The surface this nanobody covers on its target, a TetR family transcriptional regulator from Actinomycetes, is made of helices and neighbouring loops. It offers leucines, phenylalanines and prolines, interspersed with charged side chains that are mostly acidic.

Target sequence: MSSDSTAEPSRPYHHGDLHAALLETALDLAREGGPAAVSLREVTRRVGVSPAAAYRHVRDREALLRAAAREVQARMVVPMRERRARSDGPADAAARALDRLRGVGLGYIDFALAEPGWFATALLGAGDPPDEGPAHAAPFLELLAALDDCVETGVLSPSRRPGAEFSCWSAVHGCAELLVRGPLRGADAETVRTIAEKVVDDIIAGIR

Starting nanobody: EVQLVESGGGLVQAGGSLRLSCVASGITFGYGPLAWYRQPPGNERDWVATIMWIVTWYADSVKGRFTVSRDNAKNTLYLQMNSLEPEDTATYYCWDYYNKIWGQGTLVTVSS

Predicted structure:
């Protein structure tokens, strides 16, 4: 068996499954080597189909990367939600809303560190086709929901809410970039945790 | 329940103007992005404009002619459409990215 850990690559392609196979292969390549590793030639080679057959499902590399980015963005939401999962956490609604917002920020950073190749791919998916509107990624919508929850429970005043998403997004994304690809890459787990908590806690304090 | 209800559509001559409204009921618009889409007869739904806080985006086909705006006090999203062309004929829908809900649509017909 190949060291690529594919259990049984011999299964024939199923009609209607080809798009999913192309997408999963692109996600595997992106995980290994980031968006630059994703090519239609390598994806079709691994799936075992001709470029012509793949074209009916994926028009070009950019379309494939956009589809991969959307899938990565959906996967990012899981750790963002889990940092505020159904533990016995804080007793009152305001404390739970604050915990949710903090978890969104820390979960975002956690994902970037755990999956740097996918994280880089999610960023490229932000490029929009000219005739389609801006794609508002699921992680960003999760942030908006957490901020609105903070308003609803009194953690954040309505007057401070407009634009808070940009403050939070910029700080958390910048922190993730510094840790993943920037000068702080390779920092030990305790240093990473200390910095991430500092950044998240400071920006939350700053929007209140 | 939660609904988005568009209004302001109708028949207008080419070169004319209309102002569409989209009112949320059963929920207050949050601070997330809101958008207008349109579906020309027999065609797929096309994006028109999006607003998020102070940031706006427009499809190339409407830029300079259409203006998206919102009034949170009235729980309403607006689309001001100027210099209308027959190609603008469509059912217009509002979209709330956060709640993932569509409005019912309002028909705009632009005659030559």
């Amino acid at each position: 068996m190949s060291s690529d850990s594919t259990a049984e690559p011999s299964r024939p392609y199923h009609h209607g499954d080809l798009h999913a196979a192309l997408l999963e292969t692109a996600l595997d390549l992106a995980r290994e080597g980031g968006p630059a590793a994703v090519s239609l030639r390598e994806v079709t080679r691994r799936v075992g189909v001709s470029p012509a057959a793949a074209y009916r499902h994926v028009r070009d590399r950019e379309a494939l990367l956009r589809a991969a980015a959307r899938e990565v963005q959906a996967r990012m939401v899981v750790p963002m939600r889990e940092r505020r999962a159904r533990s016995d956490g804080p007793a009152d609604a305001a404390a739970r809303a604050l915990d949710r917002l903090r978890g969104v920020g820390l979960g975002y950073i956690d994902f970037a560190l755990a999956e740097p190749g996918w994280f880089a791919t999610a960023l490229l998916g932000a490029g929009d086709p000219p005739d389609e509107g801006p794609a508002h990624a699921a992680p960003f919508l999760e942030l908006l929901a957490a901020l609105d929850d903070c308003v609803e429970t009194g953690v954040l005043s309505p007057s401070r809410r407009p634009g808070a998403e940009f403050s939070c997004w910029s700080a958390v994304h910048g922190c993730a970039e510094l840790l993943v690809r920037g000068p702080l890459r390779g920092a030990d787990a305790e240093t990473v945790r200390t910095i991430a908590e500092k950044v998240v806690d400071d920006i939350i304090a700053g929007i209140r | 329940e939660v609904q988005l209800v568009e209004s302001g559509g109708g028949l207008v001559q080419a070169g004319g103007s209309l102002r569409l409204s989209c009112v949320a009921s059963g929920i207050t618009f949050g601070y997330g992005p809101l958008a207008w889409y349109r579906q020309p007869p027999g065609n797929e739904r096309d994006w028109v404009a999006t607003i998020m806080w102070i940031v706006t985006w427009y499809a190339d086909s409407v830029k300079g002619r259409f203006t998206v705006s919102r009034d949170n006090a009235k729980n309403t999203l607006y689309l001001q459409m100027n210099s209308l062309e027959p190609e603008d004929t469509a059912t217009y829908y509002c979209w709330d990215y956060y709640n993932k809900i569509w409005g019912q649509g309002t028909l705009v017909t632009v005659s030559s």

Numbering runs sequentially along each chain and follows no antibody scheme. At the outset, the binder's CDR1 loop meets target His136, Leu141, Arg161 and Pro162, CDR2 spans a patch from Pro134 to Phe166, and CDR3 reaches His136, Leu144 and Ala145. All structures and shifts in binding here come from computation, not measurement. Each variant is made from, and compared with, the best design so far, called the current lead.

Does Tyr31Val/Tyr98Met damage the interface? No, it is predicted to benefit binding, and the variant becomes the current lead. In CDR1, the smaller Val31 keeps the tyrosine's contact with target Arg161 but gives up Pro162. In CDR3, Met98 lies against target Leu144 and Ala145, as the ring did. A flexible nonpolar chain may fit that helix better, but neither mutation can be credited alone.

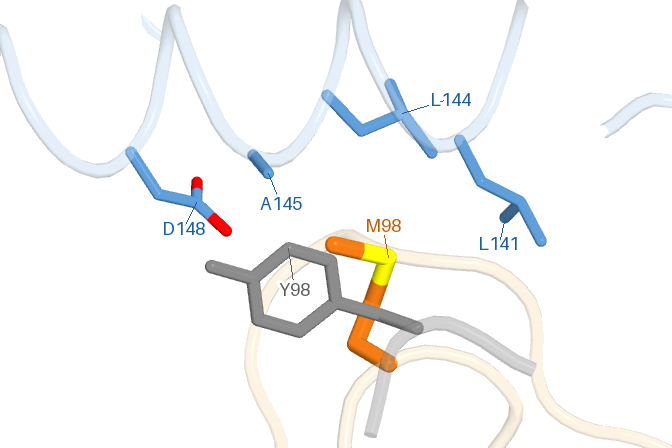
Binder Tyr98Met is shown with the old side chain gray, the new one orange, and target Leu141, Leu144, Ala145 and Asp148 blue. The close-ups each come from a single predicted structure, whose polar contacts are dashed; the text counts only contacts that most of the models share.

Can you tell whether Tyr97Asp improves affinity? It does not: predicted affinity drops. The CDR3 tyrosine rests on target Ala135 and Leu141 and hydrogen-bonds to the Glu132 backbone, whereas the aspartate variant cannot be placed reliably. Losing the ring and bringing a negative charge near a glutamate are both plausible costs.

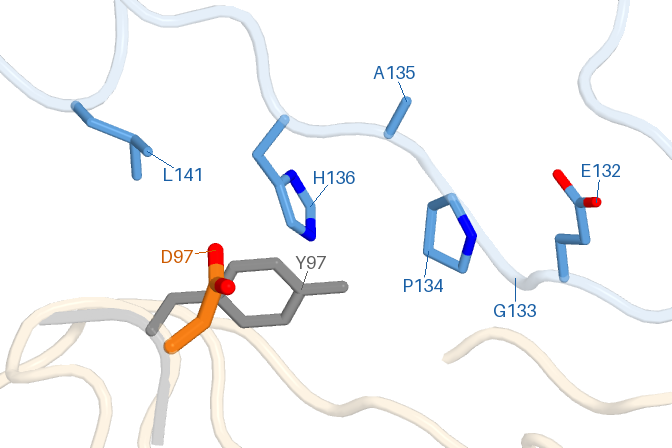
Binder Tyr97Asp is shown near target Glu132, Ala135, His136 and Leu141.

Is Val31Tyr/Met98Arg affinity-enhancing, affinity-reducing or neutral? It is computed to be about neutral, so Val31 and Met98 stay. Tyr31 regains target Pro162, while Arg98 keeps Ala145 and trades Leu144 for a salt bridge with Asp148. A new charge pair need not bring a net gain, perhaps because it costs packing and the shedding of water.

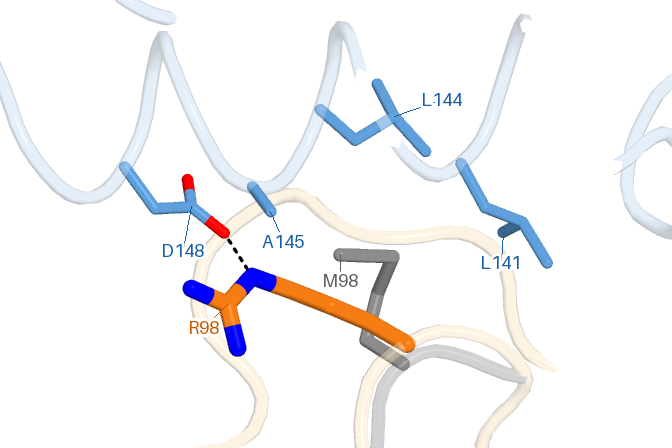
Binder Met98Arg is shown beside target Leu144, Ala145 and Asp148.

What happens to affinity when Tyr97Phe is introduced? Predicted affinity holds roughly steady, and the current lead keeps its tyrosine. Phenylalanine still covers target Ala135 and Leu141 but makes no hydrogen bond to the Glu132 backbone. Taken with the aspartate result, this suggests that the ring matters more than its hydroxyl.

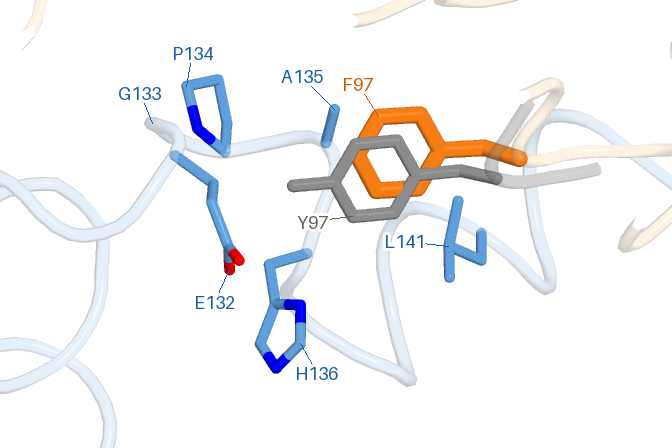
Binder Tyr97Phe is shown with target Glu132, Ala135, His136 and Leu141.

Would Trp53Ser tighten or loosen the grip on the target? It tightens the modelled grip greatly and is carried forward. The CDR2 tryptophan lies across target Pro162, Gly163 and Phe166. Serine still touches Pro162 and adds hydrogen bonds to the Gly163 backbone and to Glu165, while binder Met52 gains target Pro134 and Ala135 and binder Ile54 gains Pro162. A small hydroxyl side chain seems to satisfy these polar groups and let its neighbours settle in.

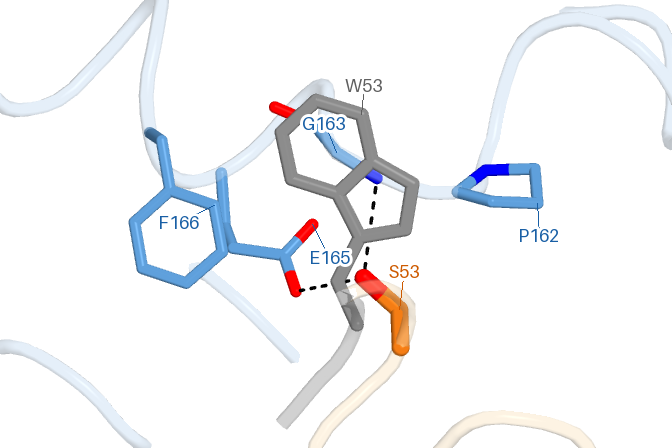
Binder Trp53Ser is shown against target Pro162, Gly163, Glu165 and Phe166.

After Ile54Ser, does the binder attach better than before? No, it is expected to attach less well. Ile54 in CDR2 covers target Pro162, Gly163 and Phe166, whereas serine finds no lasting partner. Although it is next door to Ser53, this position appears to need nonpolar bulk.

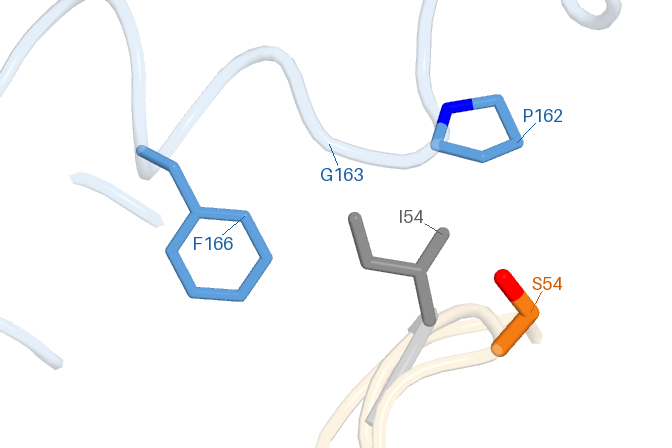
Binder Ile54Ser is shown near target Pro162, Gly163 and Phe166.

Does Ser53Leu harm the interface? Yes, predicted binding suffers badly. Leucine's side chain cannot make the serine's hydrogen bonds to target Gly163 and Glu165, and it may crowd the site. This remains an inference, since no dependable bound arrangement emerges for the variant.

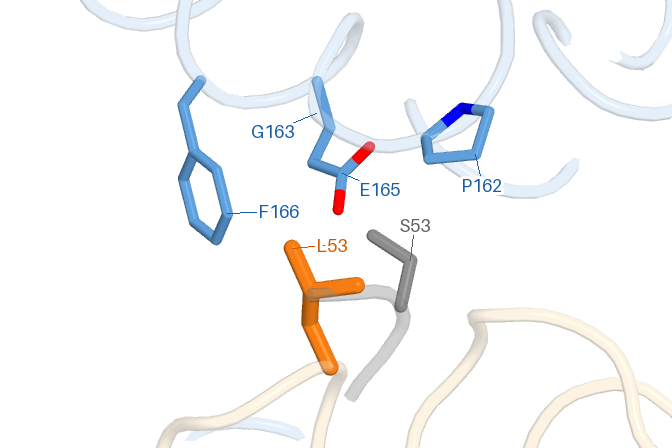
Binder Ser53Leu is shown with target Pro162, Gly163, Glu165 and Phe166.

Would you say that Val31Pro/Pro33Leu improves affinity? No, computed affinity drops sharply. In CDR1, Pro31 meets target Arg161 just as valine does, but Leu33 keeps only Ala135 and loses the proline's contact with Leu144. Binder Met52 also lets go of target Pro134 and Ala135. This variant alone cannot divide the blame between the mutations.

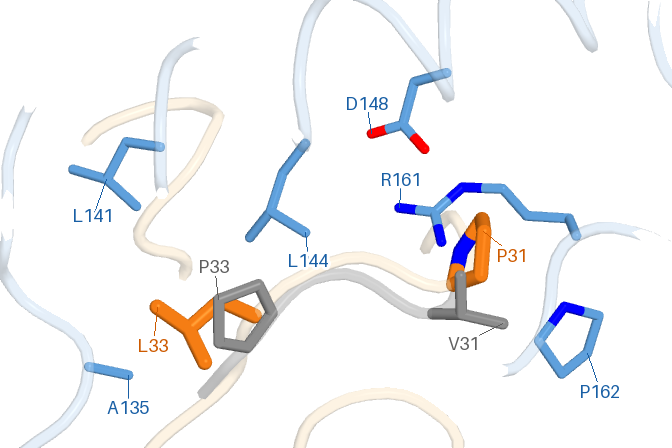
Binder Val31Pro/Pro33Leu is shown among target Ala135, Leu144, Arg161 and Pro162.

How would you class Pro33Leu by itself: enhancing, reducing or neutral? It is predicted to be strongly affinity-reducing. Position 33 again loses target Leu144, and binder Met52 again leaves Pro134 and Ala135, though it picks up Leu144. Leucine is thus enough for a large loss, possibly because it unsettles the packing around it. The effect of Val31Pro alone stays unknown.

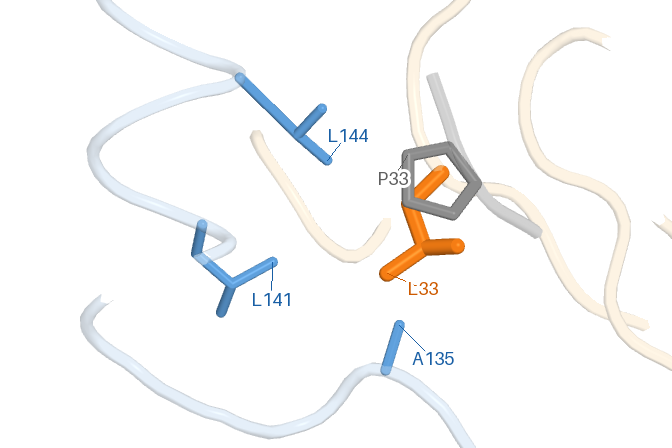
Binder Pro33Leu is shown beside target Ala135, Leu141 and Leu144.

What becomes of affinity with Trp57Asn? Predicted affinity rises, and this variant becomes the current lead. The CDR2 tryptophan leans on target Pro134, whereas asparagine hydrogen-bonds to the backbone of Glu132. Binder Tyr97 also gains a hydrogen bond to that glutamate. An amide may suit this stretch of accessible backbone better than a broad ring does.

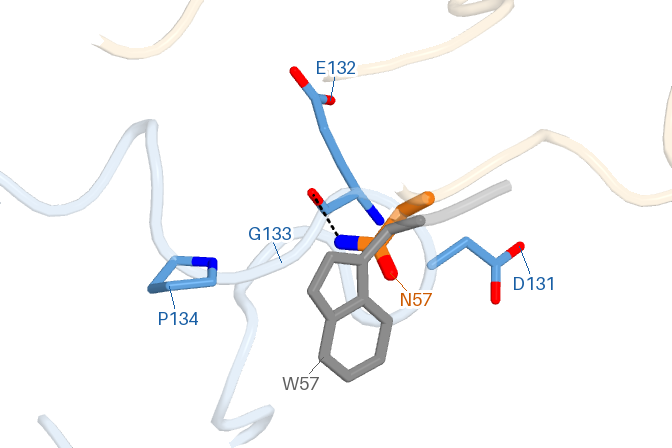
Binder Trp57Asn is shown along target Asp131, Glu132, Gly133 and Pro134.

Would Trp95Ser make the grip tighter or looser? Much looser, by prediction. Trp95 in CDR3 only grazes target His136, and serine holds no steady contact, so direct contacts hardly explain the size of the loss. The binder shifts, however, and its Met52 leaves target Pro134. The tryptophan may support the shape of the binding face from within.

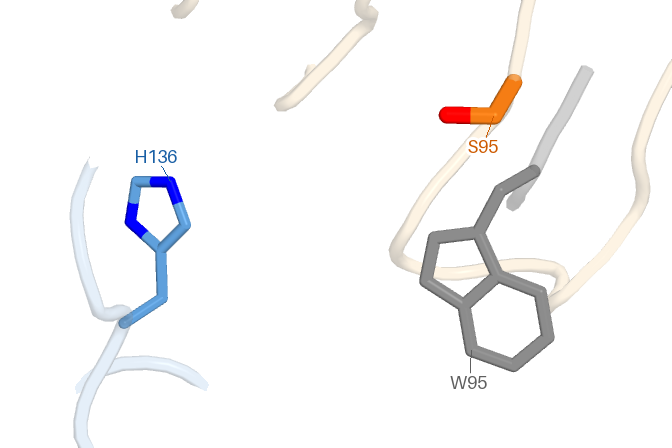
Binder Trp95Ser is shown near target His136.

Does the binder attach better once it carries Pro33Val? No, it is modelled to attach far less well. Proline sits against target Ala135 and Leu144, while valine merely brushes Phe140, Leu141 and Leu144. Binder Tyr37 and Tyr97 lose their hydrogen bonds to target Glu132 as well. Since even a similarly sized nonpolar residue falls short, proline's ring shape or backbone restraint probably matters.

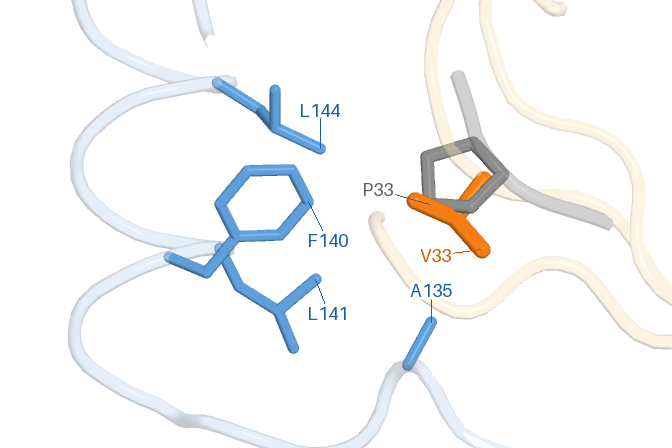
Binder Pro33Val is shown with target Ala135, Phe140, Leu141 and Leu144.

Is Met52Leu damaging to the interface? Yes, binding is predicted to suffer heavily. Met52 in CDR2 reaches target Pro134, Phe140 and Phe166, linking separate parts of the site. The leucine variant has no trustworthy placement, but a shorter, branched chain may be unable to slip between those rings as methionine does.

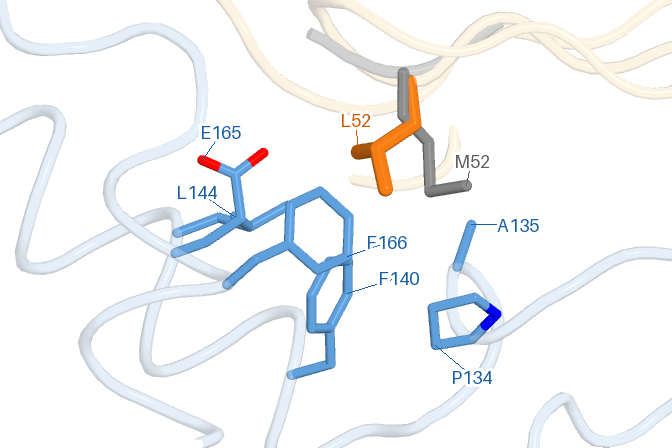
Binder Met52Leu, laid onto the earlier design's pose, is shown with target Pro134, Phe140 and Phe166.

Do you expect Ser53Tyr to improve affinity? It does not: predicted affinity falls steeply. Tyrosine rests on target Phe166, giving up the serine's contact with Pro162 and its hydrogen bonds to Gly163 and Glu165. The binder moves, drawing CDR1 away from target Arg161, Ala135 and Leu144. Like tryptophan and leucine, tyrosine seems too bulky for this spot.

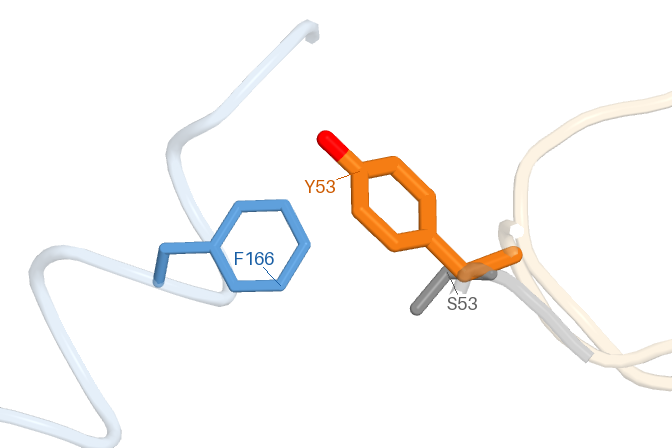
Binder Ser53Tyr is shown beside target Phe166, with the old binder laid onto the new pose.

Does Pro33Gln count as enhancing, reducing or neutral for affinity? It is computed to be strongly reducing. In place of proline's packing against target Ala135 and Leu144, glutamine only skims His136, Phe140, Leu141 and Leu144. The binder changes position, and its framework residues Tyr37 and Trp47 lose contacts with target Glu132. A flexible polar chain appears no better a substitute for the rigid ring than leucine or valine.

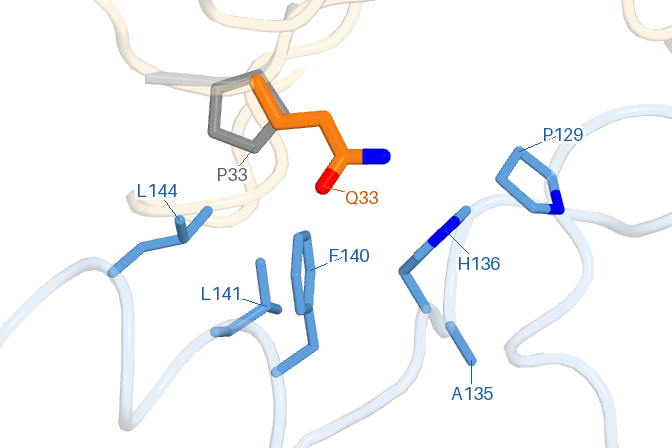
Binder Pro33Gln is shown among target Ala135, His136, Phe140, Leu141 and Leu144.

Where does affinity go when Lys100Ile is introduced? Predicted affinity stays about level, and the lysine is kept. This CDR3 residue scarcely reaches target Leu141, and isoleucine makes no persistent contact, which fits a peripheral role. Elsewhere, binder Trp47 gains target Pro129 while binder Asp60 nears the like charge of target Asp131, changes that may offset each other.

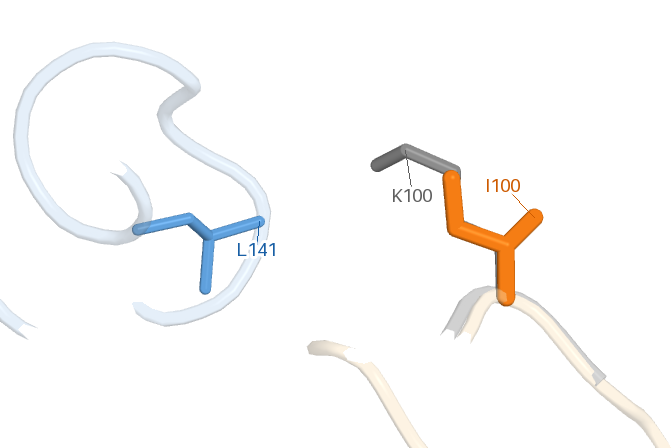
Binder Lys100Ile is shown near target Leu141.

The best design overall carries Tyr31Val/Trp53Ser/Trp57Asn/Tyr98Met. It is predicted to bind far better than the starting nanobody, and its interface is modelled with confidence.

Final sequence: EVQLVESGGGLVQAGGSLRLSCVASGITFGVGPLAWYRQPPGNERDWVATIMSIVTNYADSVKGRFTVSRDNAKNTLYLQMNSLEPEDTATYYCWDYMNKIWGQGTLVTVSS

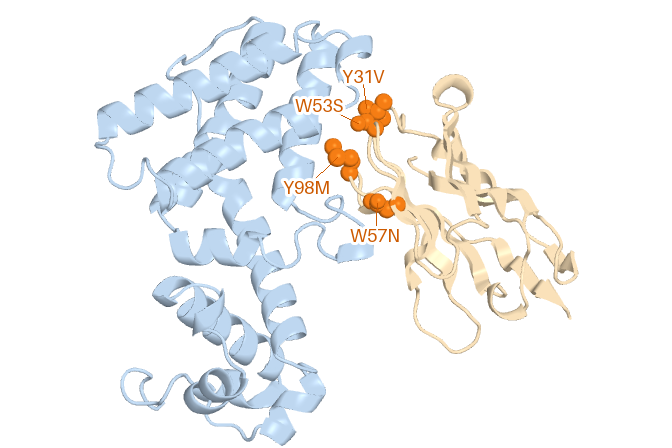
The whole final complex is shown with the target pale blue, the binder pale orange and the side chains that differ from the start as orange spheres.

Against this target, the predictions favor a closely fitted nonpolar centre. Binder Pro33 sits on target Ala135 and Leu144, flexible Met52 reaches Pro134, Phe140 and Phe166, and Ile54 covers Pro162, Gly163 and Phe166. Beside that centre, they favor small hydrogen-bonding side chains over tryptophan: binder Ser53 for target Gly163 and Glu165, and binder Asn57 for the Glu132 backbone.

In CDR3, they favor an aromatic ring at 97 and keeping Trp95, however little of the target it touches. Binder positions 31, 98 and 100 look more tolerant, and the gain from Val31 and Met98 is seen only as a pair. The changes they warn against are bulk at 53, replacing Pro33, branched leucine at 52, serine at 54 or 95, and aspartate at 97 beside the target's Glu132.